Side-chain changes in a nanobody against a bacterial HicA-like toxin

Target, the HicA-like toxin: MADRPRHPHKEIEAVVADAERKGWRWRKMGHWGRLFCPHAGRDGCQIGVNGTPKNPEDHARQVMRAIARCPHGMEDGS

Starting nanobody: QVQLVESGGGLVQAGGSLRLSCAASGFTLRNYSMYWYRQAPGKEREWVAAILDSGRLTEYADSVKGRFTISRDNAKNTVYLQMNSLKPEDTAVYYCYVYVDSNYWGQGTQVTVSA

The site spans two target helices, one bearing Ala14, Asp18, Arg21 and Lys22 and the other Arg61, Met64, Arg65 and Ala68, plus the tail around Met74. Every structure here is computed, and every verdict on binding comes from those models rather than from experiment. Changes are always in the nanobody, which is numbered sequentially along its chain. Each mutant is compared with the parent, meaning the best design so far.

1. Is the mutant with lysine in place of Tyr35 and valine in place of Ala50 predicted to bind worse than the parent? Yes, far worse. Tyr35, in CDR1, hydrogen-bonds to the target's Asp18 and Lys22 and rests against its Ala68, while Ala50, in CDR2, grazes its Met64. The mutant cannot be placed reliably on the target. A positive charge near the target's Lys22 may be unwelcome, though the two changes are not separated.

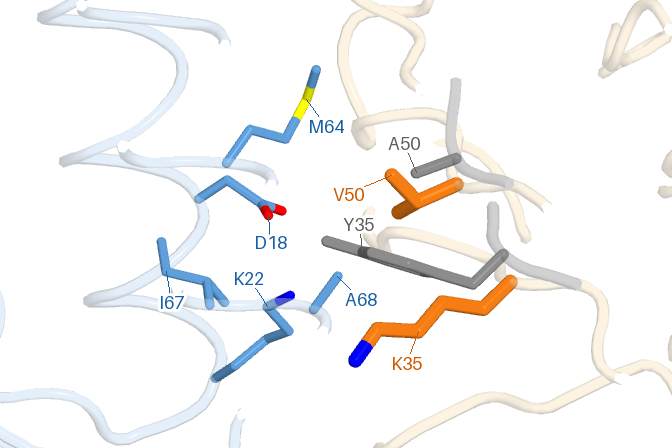
Lys35 and Val50 are shown with target Asp18, Lys22, Met64, Ile67 and Ala68, with old side chains gray, new ones orange and target residues blue. The close-ups each come from a single predicted structure, whose polar contacts are dashed; some don't hold up in repeat predictions, and the text doesn't count them.

2. Would you keep or drop the mutant with methionine in place of Leu52 and arginine in place of Asn103? Drop it; predicted binding suffers. In CDR2, Met52 retains leucine's packing on target Ala14, Val15 and Asp18 and adds Met64. In CDR3, Arg103 gains a salt bridge to target Asp76 but gives up asparagine's contacts with Met74 and Glu75. The nanobody's Trp105 also loses its hydrogen bond to the Met74 backbone, so the tail may fit less closely.

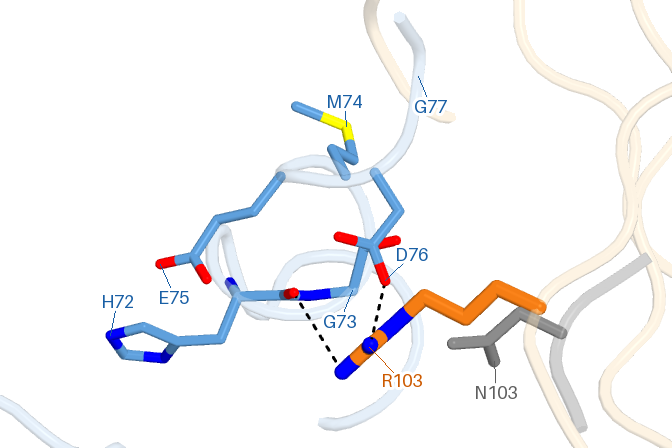
Arg103 replaces asparagine, shown with the target's tail from His72 to Gly77.

3. Do tyrosine in place of Asp53 and arginine in place of Ser102 make the nanobody less effective at binding? No, it is predicted to be more effective, and this mutant becomes the parent. CDR2's Tyr53 trades a salt bridge with target Arg21 for packing on Ala14 and Asp18. CDR3's Arg102 lies against target Gly77 and Ser78, where serine only brushed Gly77. The backbone of the nanobody's Asn31 now hydrogen-bonds to Arg21. Broader coverage at either position could explain the gain.

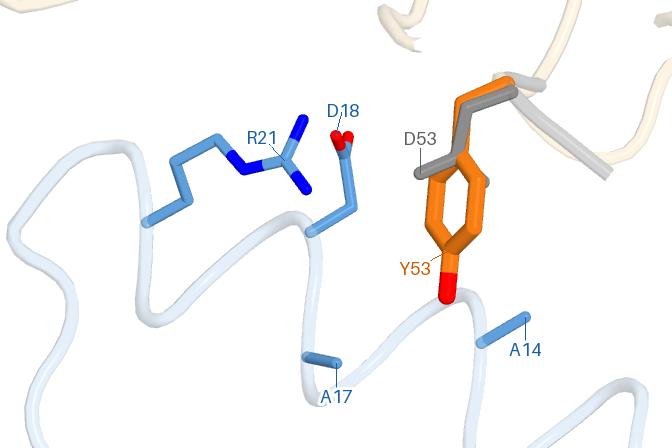
Tyr53 replaces aspartate, shown with target Ala14, Ala17, Asp18 and Arg21.

4. Is predicted binding diminished with leucine in place of Tyr97 and tyrosine in place of Arg102? Yes, it is diminished. The parent's Tyr97, in CDR3, leans on target Met74, and its Arg102 on Gly77 and Ser78. Neither replacement keeps a lasting contact, and the nanobody's Trp105 loses its hydrogen bond to the Met74 backbone. The tail again seems less well supported.

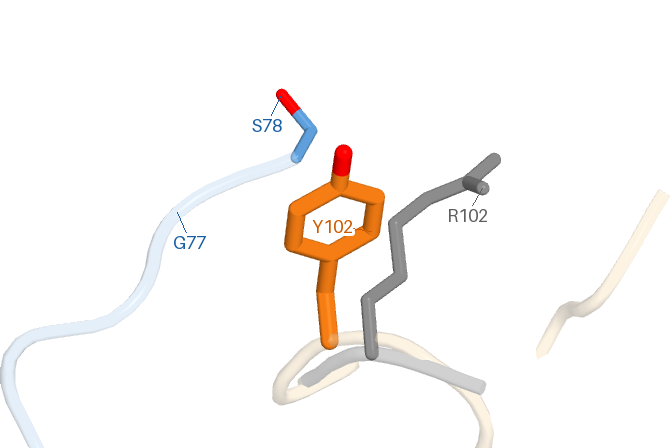
Tyr102 replaces arginine, shown with target Gly77 and Ser78.

5. Is the mutant with leucine in place of Tyr35 and glutamine in place of Thr58 worth making for tighter binding? Probably not; predicted binding is about the same. Leu35 still packs on target Ala68 but cannot hydrogen-bond to Asp18 or Lys22, which suggests those bonds are dispensable. Position 58, in CDR2, bonds to target Arg61 through its own backbone, which glutamine does just as threonine did. The parent stays.

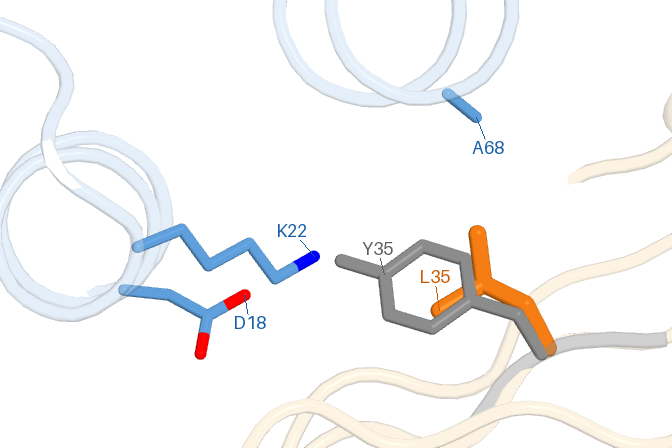
Leu35 replaces tyrosine, shown with target Asp18, Lys22 and Ala68.

6. Is the mutant with tryptophan in place of Tyr53 and phenylalanine in place of Leu57 expected to bind worse than the parent? Yes, much worse. Trp53 keeps the packing on target Ala14 and Asp18 and adds a hydrogen bond to the Ala14 backbone. Phe57, also in CDR2, keeps leucine's contacts with target Glu57, Ala60, Arg61 and Met64 and adds Glu11. These contacts do not explain the decline, although two enlarged side chains might crowd the loop.

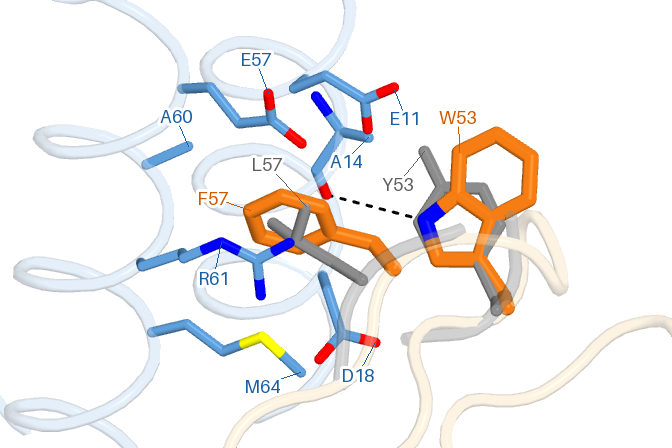
Trp53 and Phe57 are shown with target Glu11, Ala14, Asp18, Glu57, Ala60, Arg61 and Met64.

7. Would you keep or drop the mutant with asparagine in place of Leu57 and aspartate in place of Tyr99? Drop it; predicted binding falls sharply, and no dependable arrangement emerges. The parent's Leu57 covers the target helix around Met64, while Tyr99, in CDR3, lies along target Arg21 and Lys22. Those basic residues have long hydrocarbon stems, and small polar replacements probably sacrifice packing at both sites.

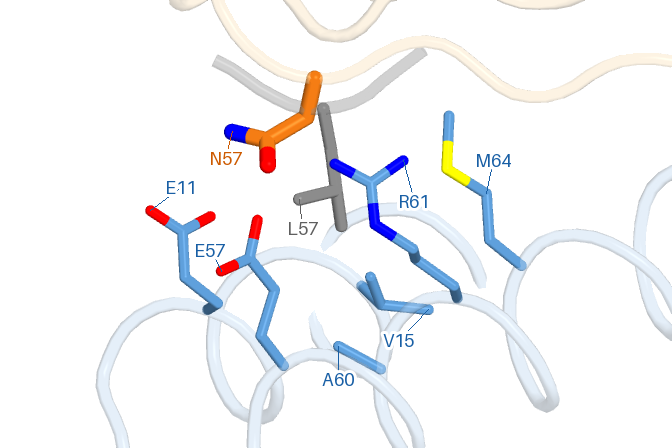
Asn57 is shown with target Glu11, Val15, Glu57, Ala60, Arg61 and Met64, with the mutant laid onto the parent's pose.

8. Do aspartate in place of Tyr32 and glutamate in place of Tyr99 make binding less effective? Yes, far less in the prediction, which yields no convincing complex. In the parent, CDR1's Tyr32 packs on target Arg21, and Tyr99 on Arg21 and Lys22. Acids might seem natural partners for these residues, but exposed charge pairs compete with water and may not repay the loss of the rings.

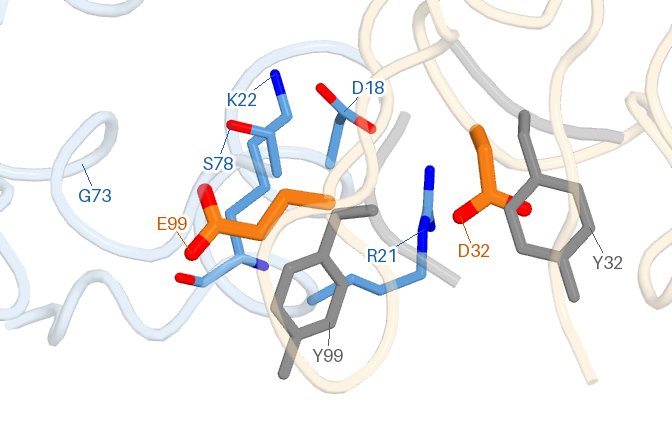
Asp32 and Glu99 are shown with target Asp18, Arg21, Lys22, Gly73 and Ser78.

9. Is predicted binding diminished with isoleucine in place of Leu52 and threonine in place of Val100? No, it is essentially undiminished, though no better, so the parent stays. Ile52 still covers target Ala14 and Val15, exchanging Asp18 for Met64, so this greasy patch appears to accept either shape. Position 100, in CDR3, only skims target Arg21 before and after.

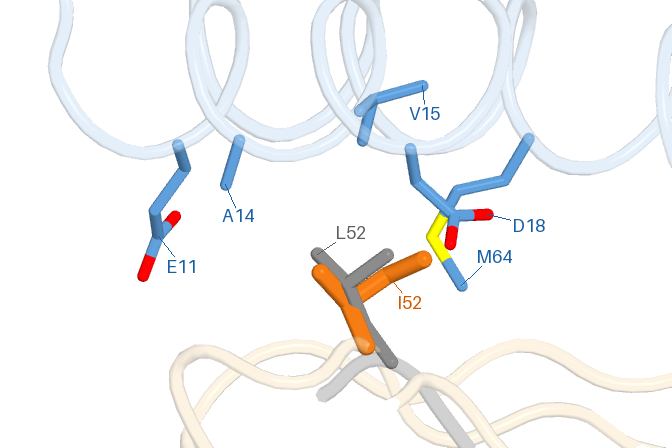
Ile52 replaces leucine, shown with target Glu11, Ala14, Val15, Asp18 and Met64.

10. Is the mutant with leucine in place of Tyr99 and isoleucine in place of Arg102 worth making for tighter binding? No, it is predicted to bind worse. Leu99 still touches target Lys22, but a hydrogen bond from its backbone replaces the ring's packing on Arg21. Ile102 meets target Gly77 and Ser78 as arginine did. The missing ring is a plausible cause, though isoleucine may also suit the polar tail poorly.

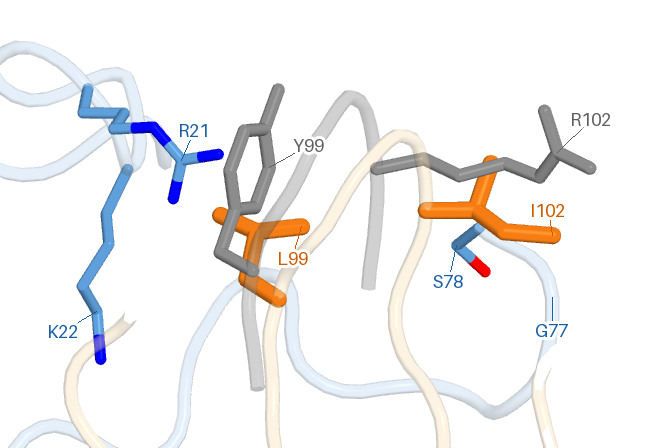
Leu99 and Ile102 are shown with target Arg21, Lys22, Gly77 and Ser78.

11. Is the mutant with serine in place of Tyr53 and histidine in place of Asn103 predicted to bind worse than the parent? Yes, worse. Ser53 hardly reaches target Ala14 and leaves Asp18, and the nanobody's Asn31 loses its bond to Arg21. His103 still packs on target Met74 and Glu75 but lacks the parent's hydrogen bonds to the backbone of Gly73, Glu75 and Gly77. A new salt bridge from nanobody Arg56 to target Glu57 apparently cannot compensate.

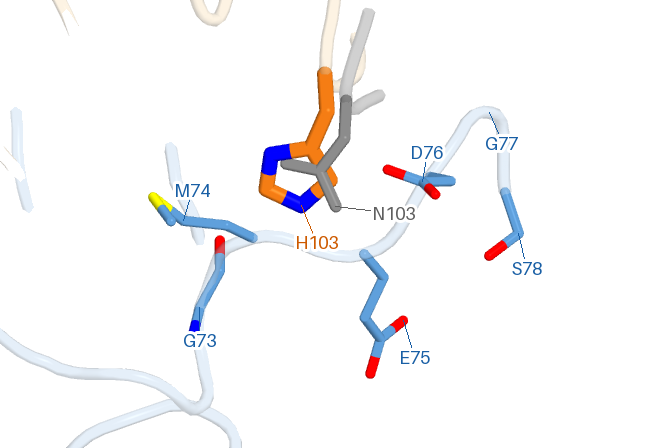
His103 replaces asparagine, shown with the target's tail from Gly73 to Ser78.

12. Would you keep or drop the mutant with histidine in place of Ser33 and proline in place of Tyr35? Drop it; predicted binding suffers badly, and its placement on the target is uncertain. The parent's Ser33, in CDR1, hydrogen-bonds to target Asp18, and Tyr35 meets Asp18, Lys22 and Ala68. Histidine may be too bulky here, while proline, which lacks a backbone NH, could distort the nanobody's strand.

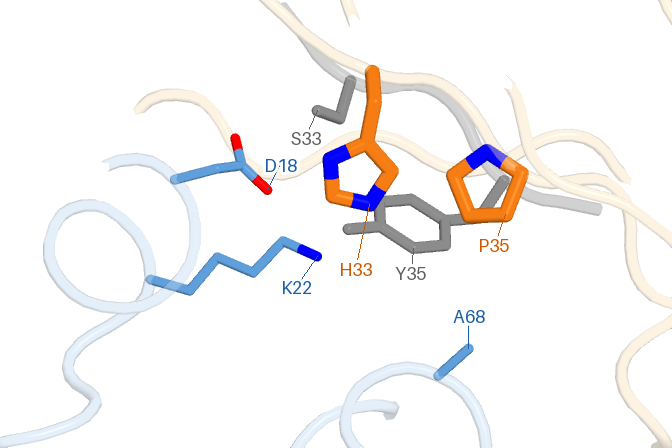
His33 and Pro35 are shown with target Asp18, Lys22 and Ala68.

13. Do threonine in place of Ser33 and serine in place of Asp101 make binding less effective? No, it is predicted to be more effective, and this mutant becomes the parent. Thr33 preserves the hydrogen bond to target Asp18, although the nanobody's Tyr35 loses its own. Position 101, in CDR3, has no lasting contact in either form, but nearby Asn103 gains hydrogen bonds to target Ser78. Removing an acid may help the loop settle against the acidic tail, though neither change is tested alone.

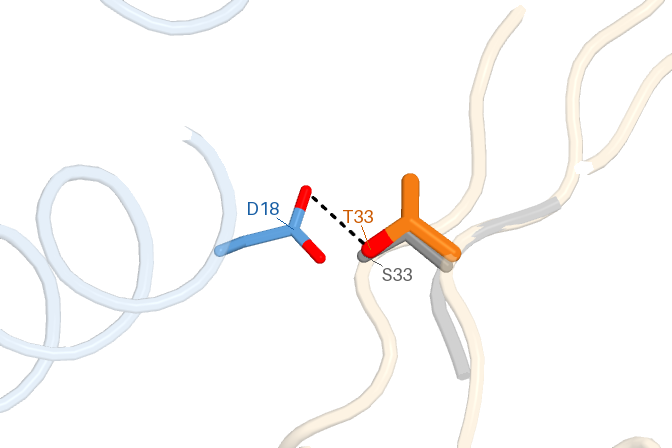
Thr33 replaces serine, shown with target Asp18.

14. Is predicted binding diminished with phenylalanine in place of Tyr32 and glutamate in place of Tyr97? Yes, greatly. Phe32 packs on target Arg21, which this parent's tyrosine only grazes, but Glu97 no longer holds target Met74. The nanobody's Arg102 also slips off Gly77, and its Asn103 loses the bond to the Glu75 backbone. Putting a charge where a ring met methionine is the likelier cause.

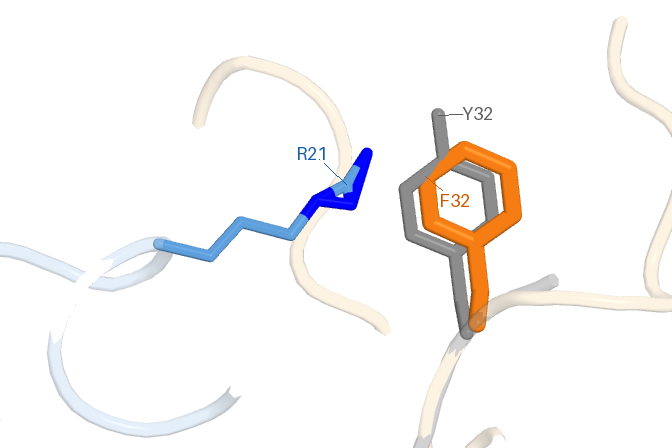
Phe32 replaces tyrosine, shown with target Arg21.

15. Is the mutant with isoleucine in place of Tyr53 and arginine in place of Tyr104 worth making for tighter binding? Probably not; predicted binding looks unchanged, and the parent stays. Ile53 only brushes target Ala14 and Arg21, giving up the ring's packing on Ala14 and Asp18. A new hydrogen bond from nanobody Ser54 to target Glu11 may offset that. Position 104, in CDR3, stays at the fringe of target Asp76, with no salt bridge.

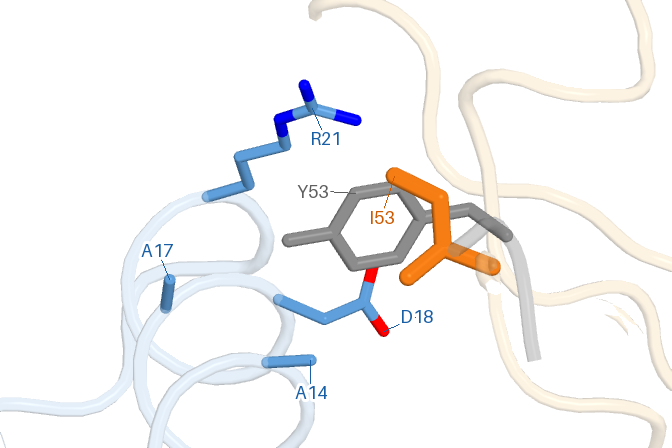
Ile53 replaces tyrosine, shown with target Ala14, Ala17, Asp18 and Arg21.

16. Is the mutant with valine in place of Ala50 and histidine in place of Arg102 predicted to bind worse than the parent? No, better, and both changes are kept. Val50 grazes target Met64 as alanine did, and His102 retains the packing on target Gly77 and Ser78. The nanobody's Trp47 gains contact with target Arg69, while its Glu59 leaves Met64. These small shifts do not clearly explain the gain. Valine's presence here does point to Lys35 as the trouble in the first mutant.

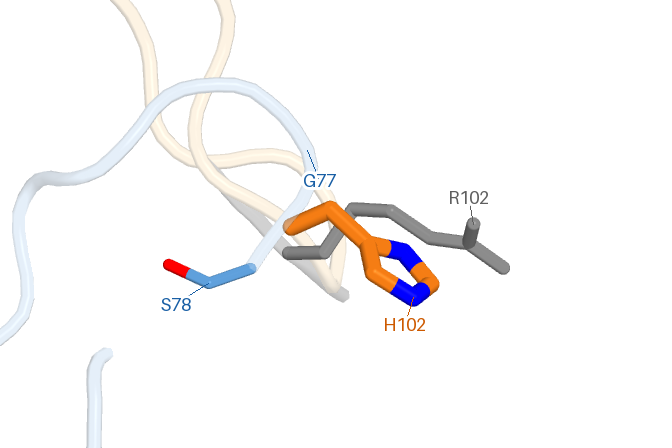
His102 replaces arginine, shown with target Gly77 and Ser78.

The best design overall carries Thr33, Val50, Tyr53, Ser101 and His102. It has a confidently modelled interface and is predicted to bind far better than the starting nanobody.

Final nanobody: QVQLVESGGGLVQAGGSLRLSCAASGFTLRNYTMYWYRQAPGKEREWVAVILYSGRLTEYADSVKGRFTISRDNAKNTVYLQMNSLKPEDTAVYYCYVYVSHNYWGQGTQVTVSA

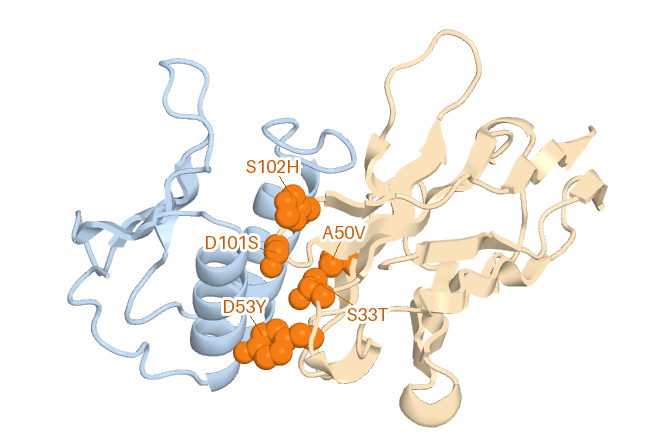
The whole final complex is shown with the target pale blue, the nanobody pale orange and the side chains that differ from the start as orange spheres.

Against the target's helices, the predictions favor close packing. At nanobody position 33 they favor a small hydroxyl side chain bonded to target Asp18, and at 35, tyrosine or leucine against Ala68. Leucine or isoleucine at 52 covers target Ala14 and Val15, with tyrosine or isoleucine beside it at 53. Leu57 rests on target Met64 and Tyr99 on Lys22. The framework's Tyr37 and Trp47, never varied, also meet the helix around Ala68.

Along the tail, the predictions favor Tyr97 and Trp105 against target Met74, Asn103 bonding to the backbone, serine at 101, and histidine or arginine at 102 against Gly77 and Ser78. Since the changes come in pairs, these preferences are inferences. The models argue against acids at nanobody positions 32, 97 and 99, lysine or proline at 35, enlarging 53 and 57 together, and trading Asn103's hold on the tail for a bulkier side chain.